The starting design is a 113-residue nanobody directed at stage III sporulation protein AB from Bacillota, and the target sequence may be one domain of that protein.

Target: MRLLGSVLVLGATLWFGAYFAAKEKYRLQELAELERAILLLQSQIAYLSAPLTEVLESISWKAEGVIGEIFAQAAAVMAERERASAEEIWTEAWSKKRNQIFLTAEDLDMVLSFGKTLGYLDKAQQEGSICLLLRYLEEALAQGRKRLEKNGRLYYGIGGLSGLLIIVTLL

Starting nanobody: QVQLQESGGGLVQPGGSLRLSCAASGTGAFVGIVGWYRQAPGKERELVASIVRKGVAIYAESVEGRFTISRDNVKNTLYLQMNSLKPEDTAMYYCRDHRSGSWGQGTQVTVSS

In silico complex, binder last:
Amino acid sequence: MRLLGSVLVLGATLWFGAYFAAKEKYRLQELAELERAILLLQSQIAYLSAPLTEVLESISWKAEGVIGEIFAQAAAVMAERERASAEEIWTEAWSKKRNQIFLTAEDLDMVLSFGKTLGYLDKAQQEGSICLLLRYLEEALAQGRKRLEKNGRLYYGIGGLSGLLIIVTLL
Amino acid sequence: QVQLQESGGGLVQPGGSLRLSCAASGTGAFVGIVGWYRQAPGKERELVASIVRKGVAIYAESVEGRFTISRDNVKNTLYLQMNSLKPEDTAMYYCRDHRSGSWGQGTQVTVSS
Repeated sequence: MRLLGSVLVLGATLWFGAYFAAKEKYRLQELAELERAILLLQSQIAYLSAPLTEVLESISWKAEGVIGEIFAQAAAVMAERERASAEEIWTEAWSKKRNQIFLTAEDLDMVLSFGKTLGYLDKAQQEGSICLLLRYLEEALAQGRKRLEKNGRLYYGIGGLSGLLIIVTLL
Repeated sequence: QVQLQESGGGLVQPGGSLRLSCAASGTGAFVGIVGWYRQAPGKERELVASIVRKGVAIYAESVEGRFTISRDNVKNTLYLQMNSLKPEDTAMYYCRDHRSGSWGQGTQVTVSS
């Protein structure tokens, strides 16, 4: 009876750890794809002076997963809605996919704050805002990878202790 | 130069269906956003649907749920499947390539009993 209870507790704790690790893995994939997309945005603003709609559409084609779909949605709406601001279009595109993204509330707040600068023509402000977002993404990726590594070591430790417990009880 | 040719229009009864096609040729055709627009007599040209290269589409409210836009990026062809047609859908339908700004010559769709 106590052995069965111990196994159930161990199973539940492992399940919670795996659940959180999977969420962080998907978040990191989304952050990495977003980082690539923003680097493309930076280069096209700096060197090509292309219209924002064309830049967003181009990035959407190259970006994978839900990030690409968000950029595609923003580009599609921006091409057709002349009276909406770039910030409104950006915010709406992220809101439409909220149930399909693993970004945290802090991640989204930073992304949406970046959207406030999308319609502005001052290149220095745009570049500053892009750099701020990129720095946030780099730090978030580094911290997330560290958390995944830590969780991996925890799983191996629990596995080892569980194996020893089984061996002891079988003797 | 981008050249656009619409086809598939015609006369149909209310509740019927038509499928419009737009073939594109020329350097730079269909690399970006493409769409269908329509113009009824005495009215301004209005959006029916547009689609980005990745396949995300938006529709006018009046046609949402009845019309489906699609594109074939290999053939550079844009399609509009029109179901449950109504008399108010009667118009000249145009294909547009947003990147080049080019328009087709249009295809007439008439919905009447």

All structures and effects on binding described here are computed predictions, not laboratory measurements. Residues are numbered sequentially along each chain, without an antibody numbering scheme.

The nanobody sits on a mostly helical, acidic surface. Its CDR2 runs from the target's Trp61 and a neighbouring loop along the helix bearing Ala72 and Ala76. Binder residues Tyr37, Ser50 and His98 hydrogen-bond to the target's Glu80, while Ile33 of CDR1 and Arg99 of CDR3 meet its Glu57 and Glu54, respectively. This design is the first lead, and all mutations are in the nanobody.

## Design 1: R53D and K54R

With R53D and K54R, the model finds binding far less likely. In the lead's CDR2, Arg53 packs against the target's Trp61 and makes a backbone hydrogen bond to Glu57, while Lys54 hydrogen-bonds to the target backbone at Ser60 and Ala63. The variant has no reliable placement. Aspartate may be repelled by the acidic surface, although the mutations cannot be separated here.

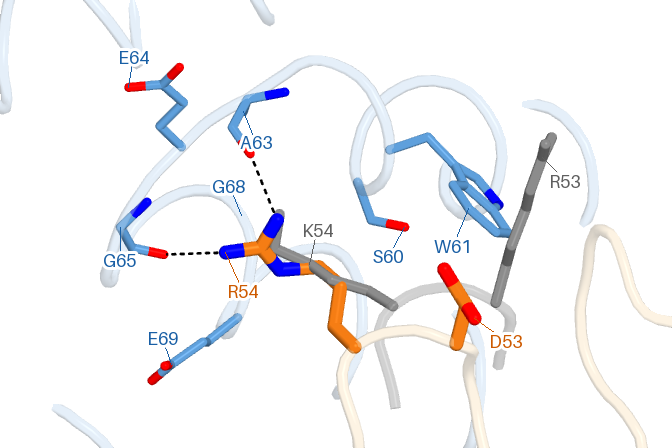
R53D and K54R near target Trp61, Ala63 and Glu64, with old side chains gray, new ones orange and target residues blue. In every panel, a dashed line is a polar contact in that particular model; the text follows the consensus of the predictions, so the two can differ.

## Design 2: V34A and H98A

V34A and H98A make the nanobody much less likely to bind, by the model, and leave its position uncertain. Alanine cannot replace the hydrogen bond from His98 to the target's Glu80. Val34, in CDR1, has no consistent target contact, but shrinking it could disturb the nanobody's own packing.

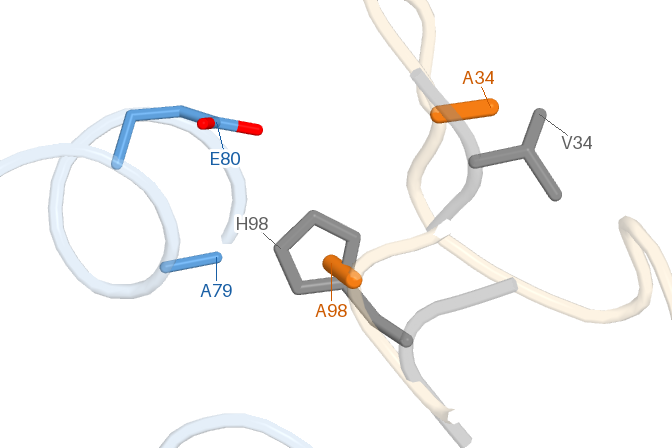
V34A and H98A, shown with target Ala79 and Glu80.

## Design 3: S50F and R53K

Predicted binding is far less likely after S50F and R53K. No dependable complex emerges. Phenylalanine removes the CDR2 hydroxyl that bonds to the target's Glu80 and may crowd that site. Lysine keeps the charge of Arg53 but lacks its flat guanidinium group, a good partner for the target's Trp61.

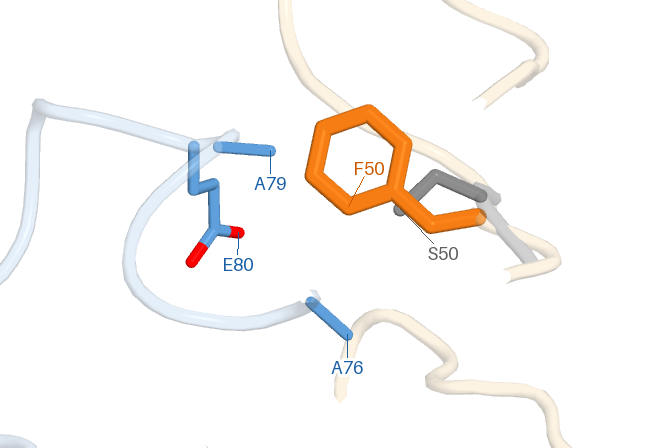
S50F beside target Ala76, Ala79 and Glu80.

## Design 4: S50E and R53Y

The design carrying S50E and R53Y is also much less likely to bind, according to the model, which cannot place it confidently. Glutamate would put a negative charge where Ser50 bonds to the target's Glu80, and tyrosine removes a positive charge near Glu57. Either could be responsible.

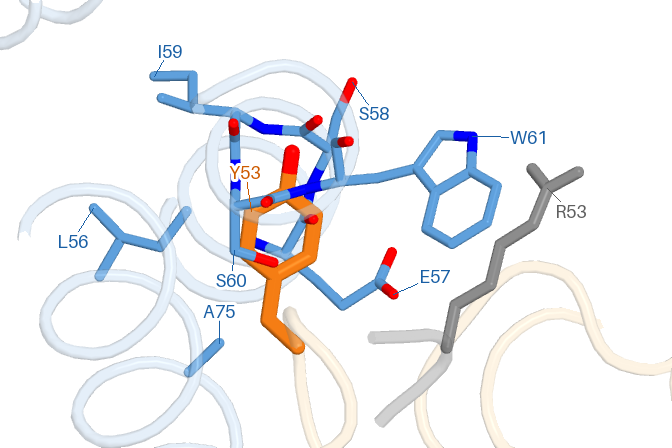
R53Y, laid onto the lead's pose, near target Glu57, Ser60 and Trp61.

## Design 5: K54R and R99H

K54R with R99H is more likely to bind, by the model, and becomes the current lead. Arg54 keeps the hydrogen bonds to the target backbone at Ser60 and Ala63, adds one at Gly65, and gains packing against Glu69. His99 gives up the salt bridge to the target's Glu54 and hardly reaches it. Arginine's several donors suit a loop's backbone carbonyls, so K54R is the plausible, though not isolated, source of the gain.

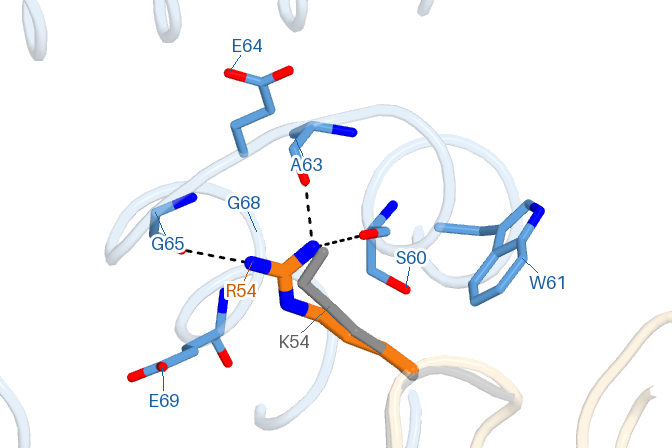
K54R beside target Ser60, Ala63, Gly65 and Glu69.

## Design 6: R53E and H99Y

Adding R53E and H99Y sharply lowers the modelled likelihood of binding, and no clear pose remains. His99 offers little contact to lose, though tyrosine adds bulk. Suspicion falls more on position 53, where glutamate reverses the charge beside the target's Glu57.

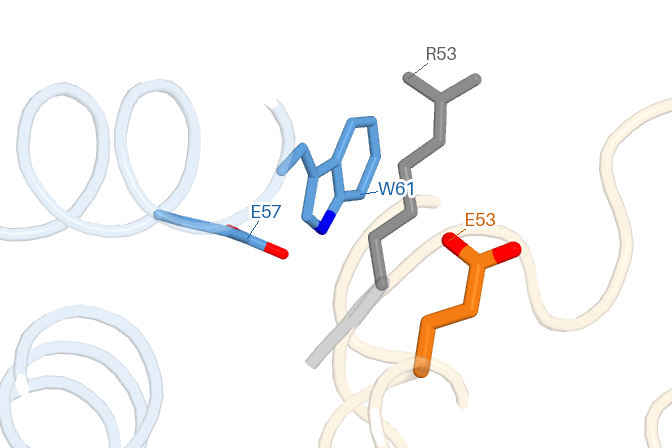
R53E with target Glu57 and Trp61.

## Design 7: R53L and H98K

The model rates R53L with H98K far less likely to bind and finds no convincing arrangement. Leucine removes the charge and reach of Arg53 at the target's Trp61. Lysine could in principle pair with the target's Glu80, but may not reproduce the hydrogen-bond geometry of His98.

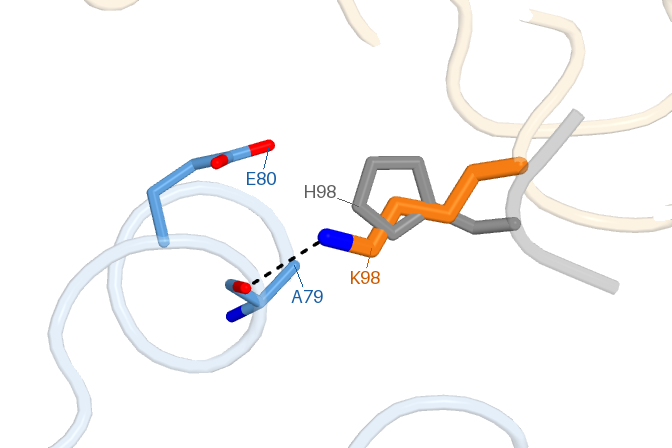
H98K next to target Ala79 and Glu80.

## Design 8: G32T and V52T

G32T and V52T leave the design less likely to bind, by the model. Thr32 in CDR1 packs against the target's Glu57, which glycine only grazes, and Thr52 keeps valine's contacts with Glu57, Ala72 and Ala76. Binder Ile58 gains contact with Glu80, but Ile33 loses Glu57 and Ala79. Thr32 may displace its neighbour, or the Thr52 hydroxyl may sit poorly against the alanines.

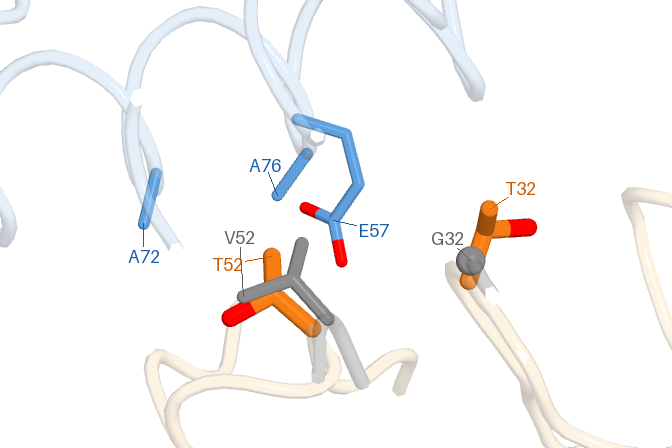
G32T and V52T with target Glu57, Ala72 and Ala76.

## Design 9: V31I and I33L

Binding becomes far less likely in the model with V31I and I33L, both in CDR1. Ile31 loses valine's marginal contact with the target's Glu57, and Leu33 touches Ala76 instead of Glu57 and Ala79. Since leucine and isoleucine are the same size, branching may matter at position 33.

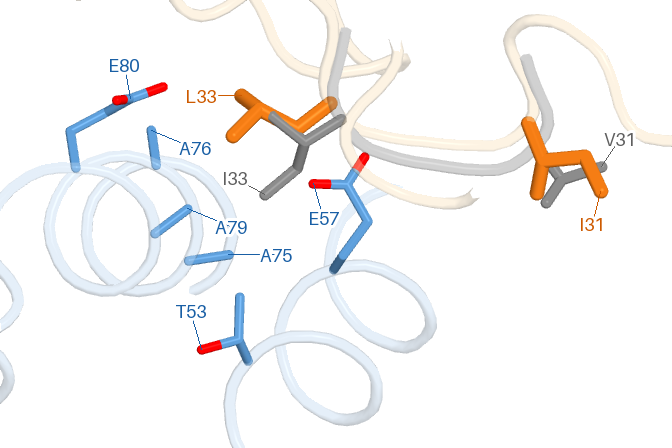
V31I and I33L near target Glu57, Ala76 and Ala79.

## Design 10: G32K and R54Q

Combining G32K with R54Q gives a design predicted to be much less likely to bind. Its placement is unresolved. Glutamine is shorter than arginine and uncharged, so it probably cannot span the target backbone at Ser60, Ala63 and Gly65. Lys32 also adds a long side chain where the lead has none.

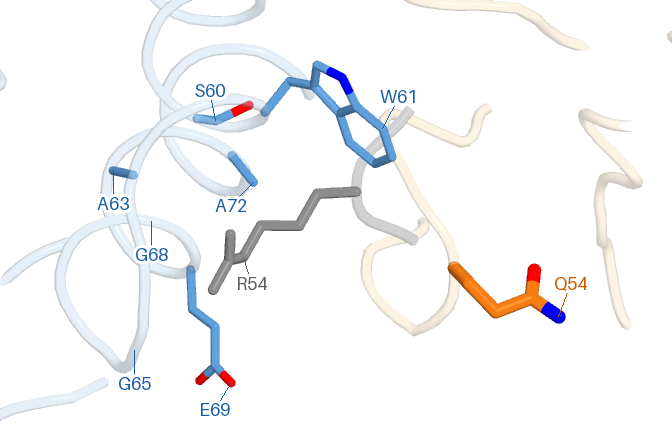
R54Q, laid onto the lead's pose, near target Ser60, Ala63 and Gly65.

## Design 11: V56Y and H99R

By the model, V56Y and H99R make binding more likely, and both are carried into the current lead. Tyr56 in CDR2 retains valine's packing on the target's Ala72 and Gln73 and extends it to Ala76, as a broad ring can over small helical residues. Arg99 restores the salt bridge to Glu54, while Arg54 loses its contact with Glu69. Both mutations may contribute.

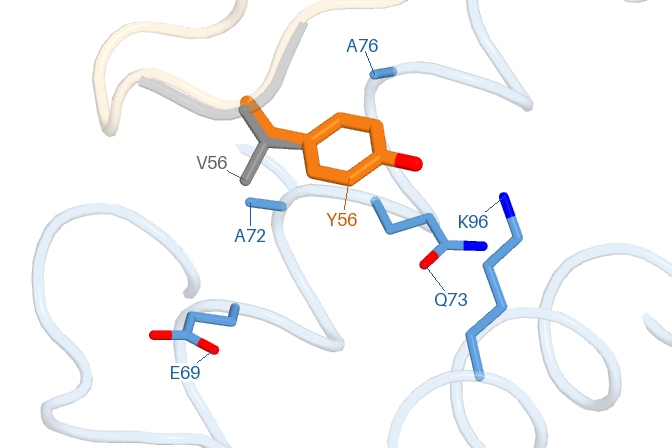
V56Y against target Ala72, Gln73 and Ala76.

## Design 12: Y56V and H98Y

Y56V together with H98Y is far less likely to bind, in the model's estimate. Val56 loses the target's Ala76, and Arg54 regains Glu69. Tyr98 still hydrogen-bonds to the target's Glu80 and also packs against it, so the contacts do not explain so large a drop. Earlier leads tolerate Val56, which casts suspicion on Tyr98.

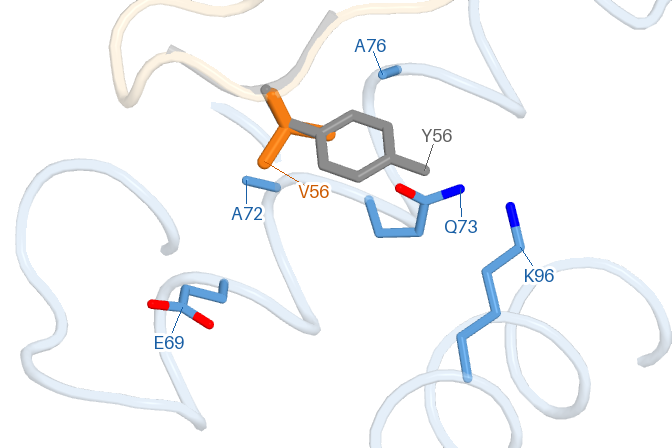
Y56V with target Ala72, Gln73 and Ala76.

## Design 13: I33Y and R54Q

The computed likelihood of binding falls steeply with I33Y and R54Q, and the model settles on no trustworthy complex. Tyrosine may be too large where Ile33 fits against the target's Glu57 and Ala75. Gln54 again removes the arginine that bonds to the target loop, making it a recurring suspect.

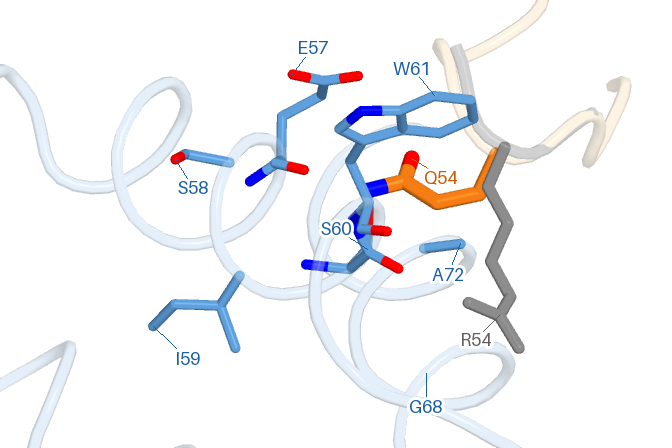
R54Q, laid onto the lead's pose, beside target Ser60, Gly68 and Ala72.

## Design 14: S50T and R99E

S50T and R99E yield a nanobody much less likely to bind, by the model. Thr50 still touches the target's Glu80 but loses the hydrogen bond, despite keeping a hydroxyl. Glu99 replaces the salt bridge with a like charge near the target's Glu54. Because an earlier lead manages without that bridge, repulsion or the change at position 50 seems the likelier cause.

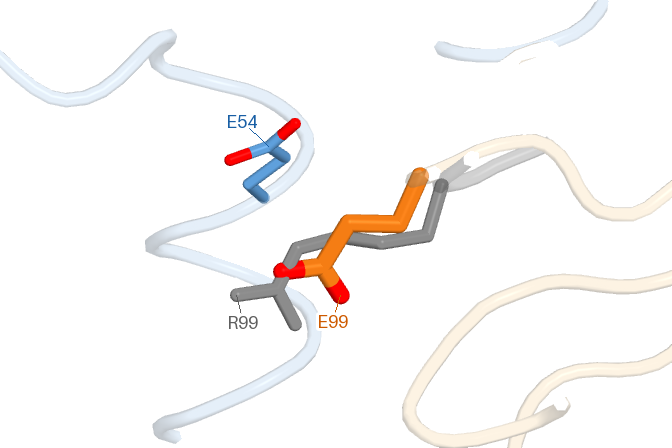
R99E facing target Glu54.

## Design 15: R53K and Y56N

With R53K and Y56N, binding is predicted to be far less likely. Lys53 preserves both the backbone hydrogen bond to the target's Glu57 and contact with Trp61. The small, polar Asn56 keeps only Ala72, losing Gln73 and Ala76. Lost packing is the visible change, but lysine is not cleared, since Design 3 also carries it and fares poorly.

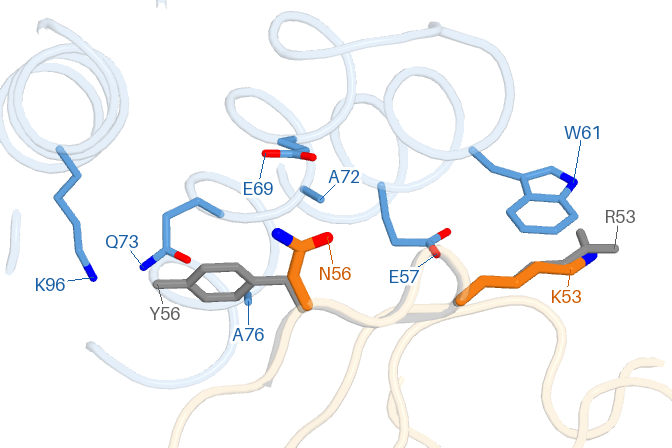
R53K and Y56N with target Glu57, Trp61, Ala72, Gln73 and Ala76.

## The final design

The best design overall is Design 11, which differs from the start by K54R and V56Y. The model finds it more likely to bind than the starting nanobody, with moderate confidence in the interface.

Final nanobody: QVQLQESGGGLVQPGGSLRLSCAASGTGAFVGIVGWYRQAPGKERELVASIVRRGYAIYAESVEGRFTISRDNVKNTLYLQMNSLKPEDTAMYYCRDHRSGSWGQGTQVTVSS

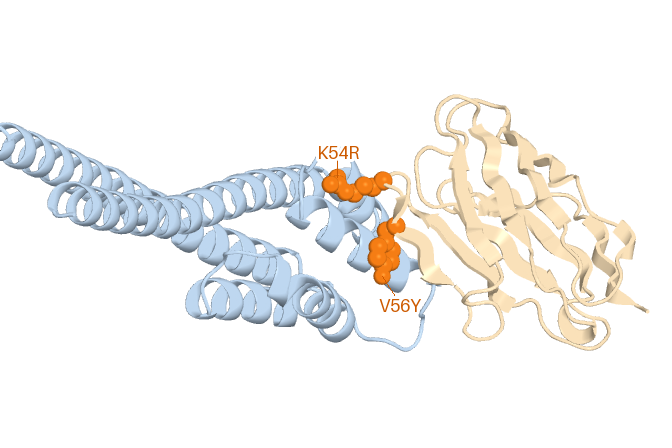
The final complex, with the target pale blue, the binder pale orange and the side chains that differ from the start as orange spheres.

Because mutations come in pairs, single-position preferences are inferences. The predictions favor an interface carried mainly by the binder's CDR2: Arg53 against the target's Trp61, Arg54 bonding to the loop backbone, and Val52, Tyr56 and Ile58 covering the alanine-rich helix, with Ile33 alongside. Around the target's Glu80, they favor keeping the hydrogen bonds from binder Tyr37, Ser50 and His98. Arg99 suits the target's Glu54, although its salt bridge appears dispensable.

The predictions argue against acidic side chains at binder positions 50, 53 and 99, glutamine at 54, a small polar residue at 56, and added bulk at 32. Every design replacing Ile33, Ser50, Arg53 or His98 is far less likely to bind, by the model, even when the replacement is chemically similar.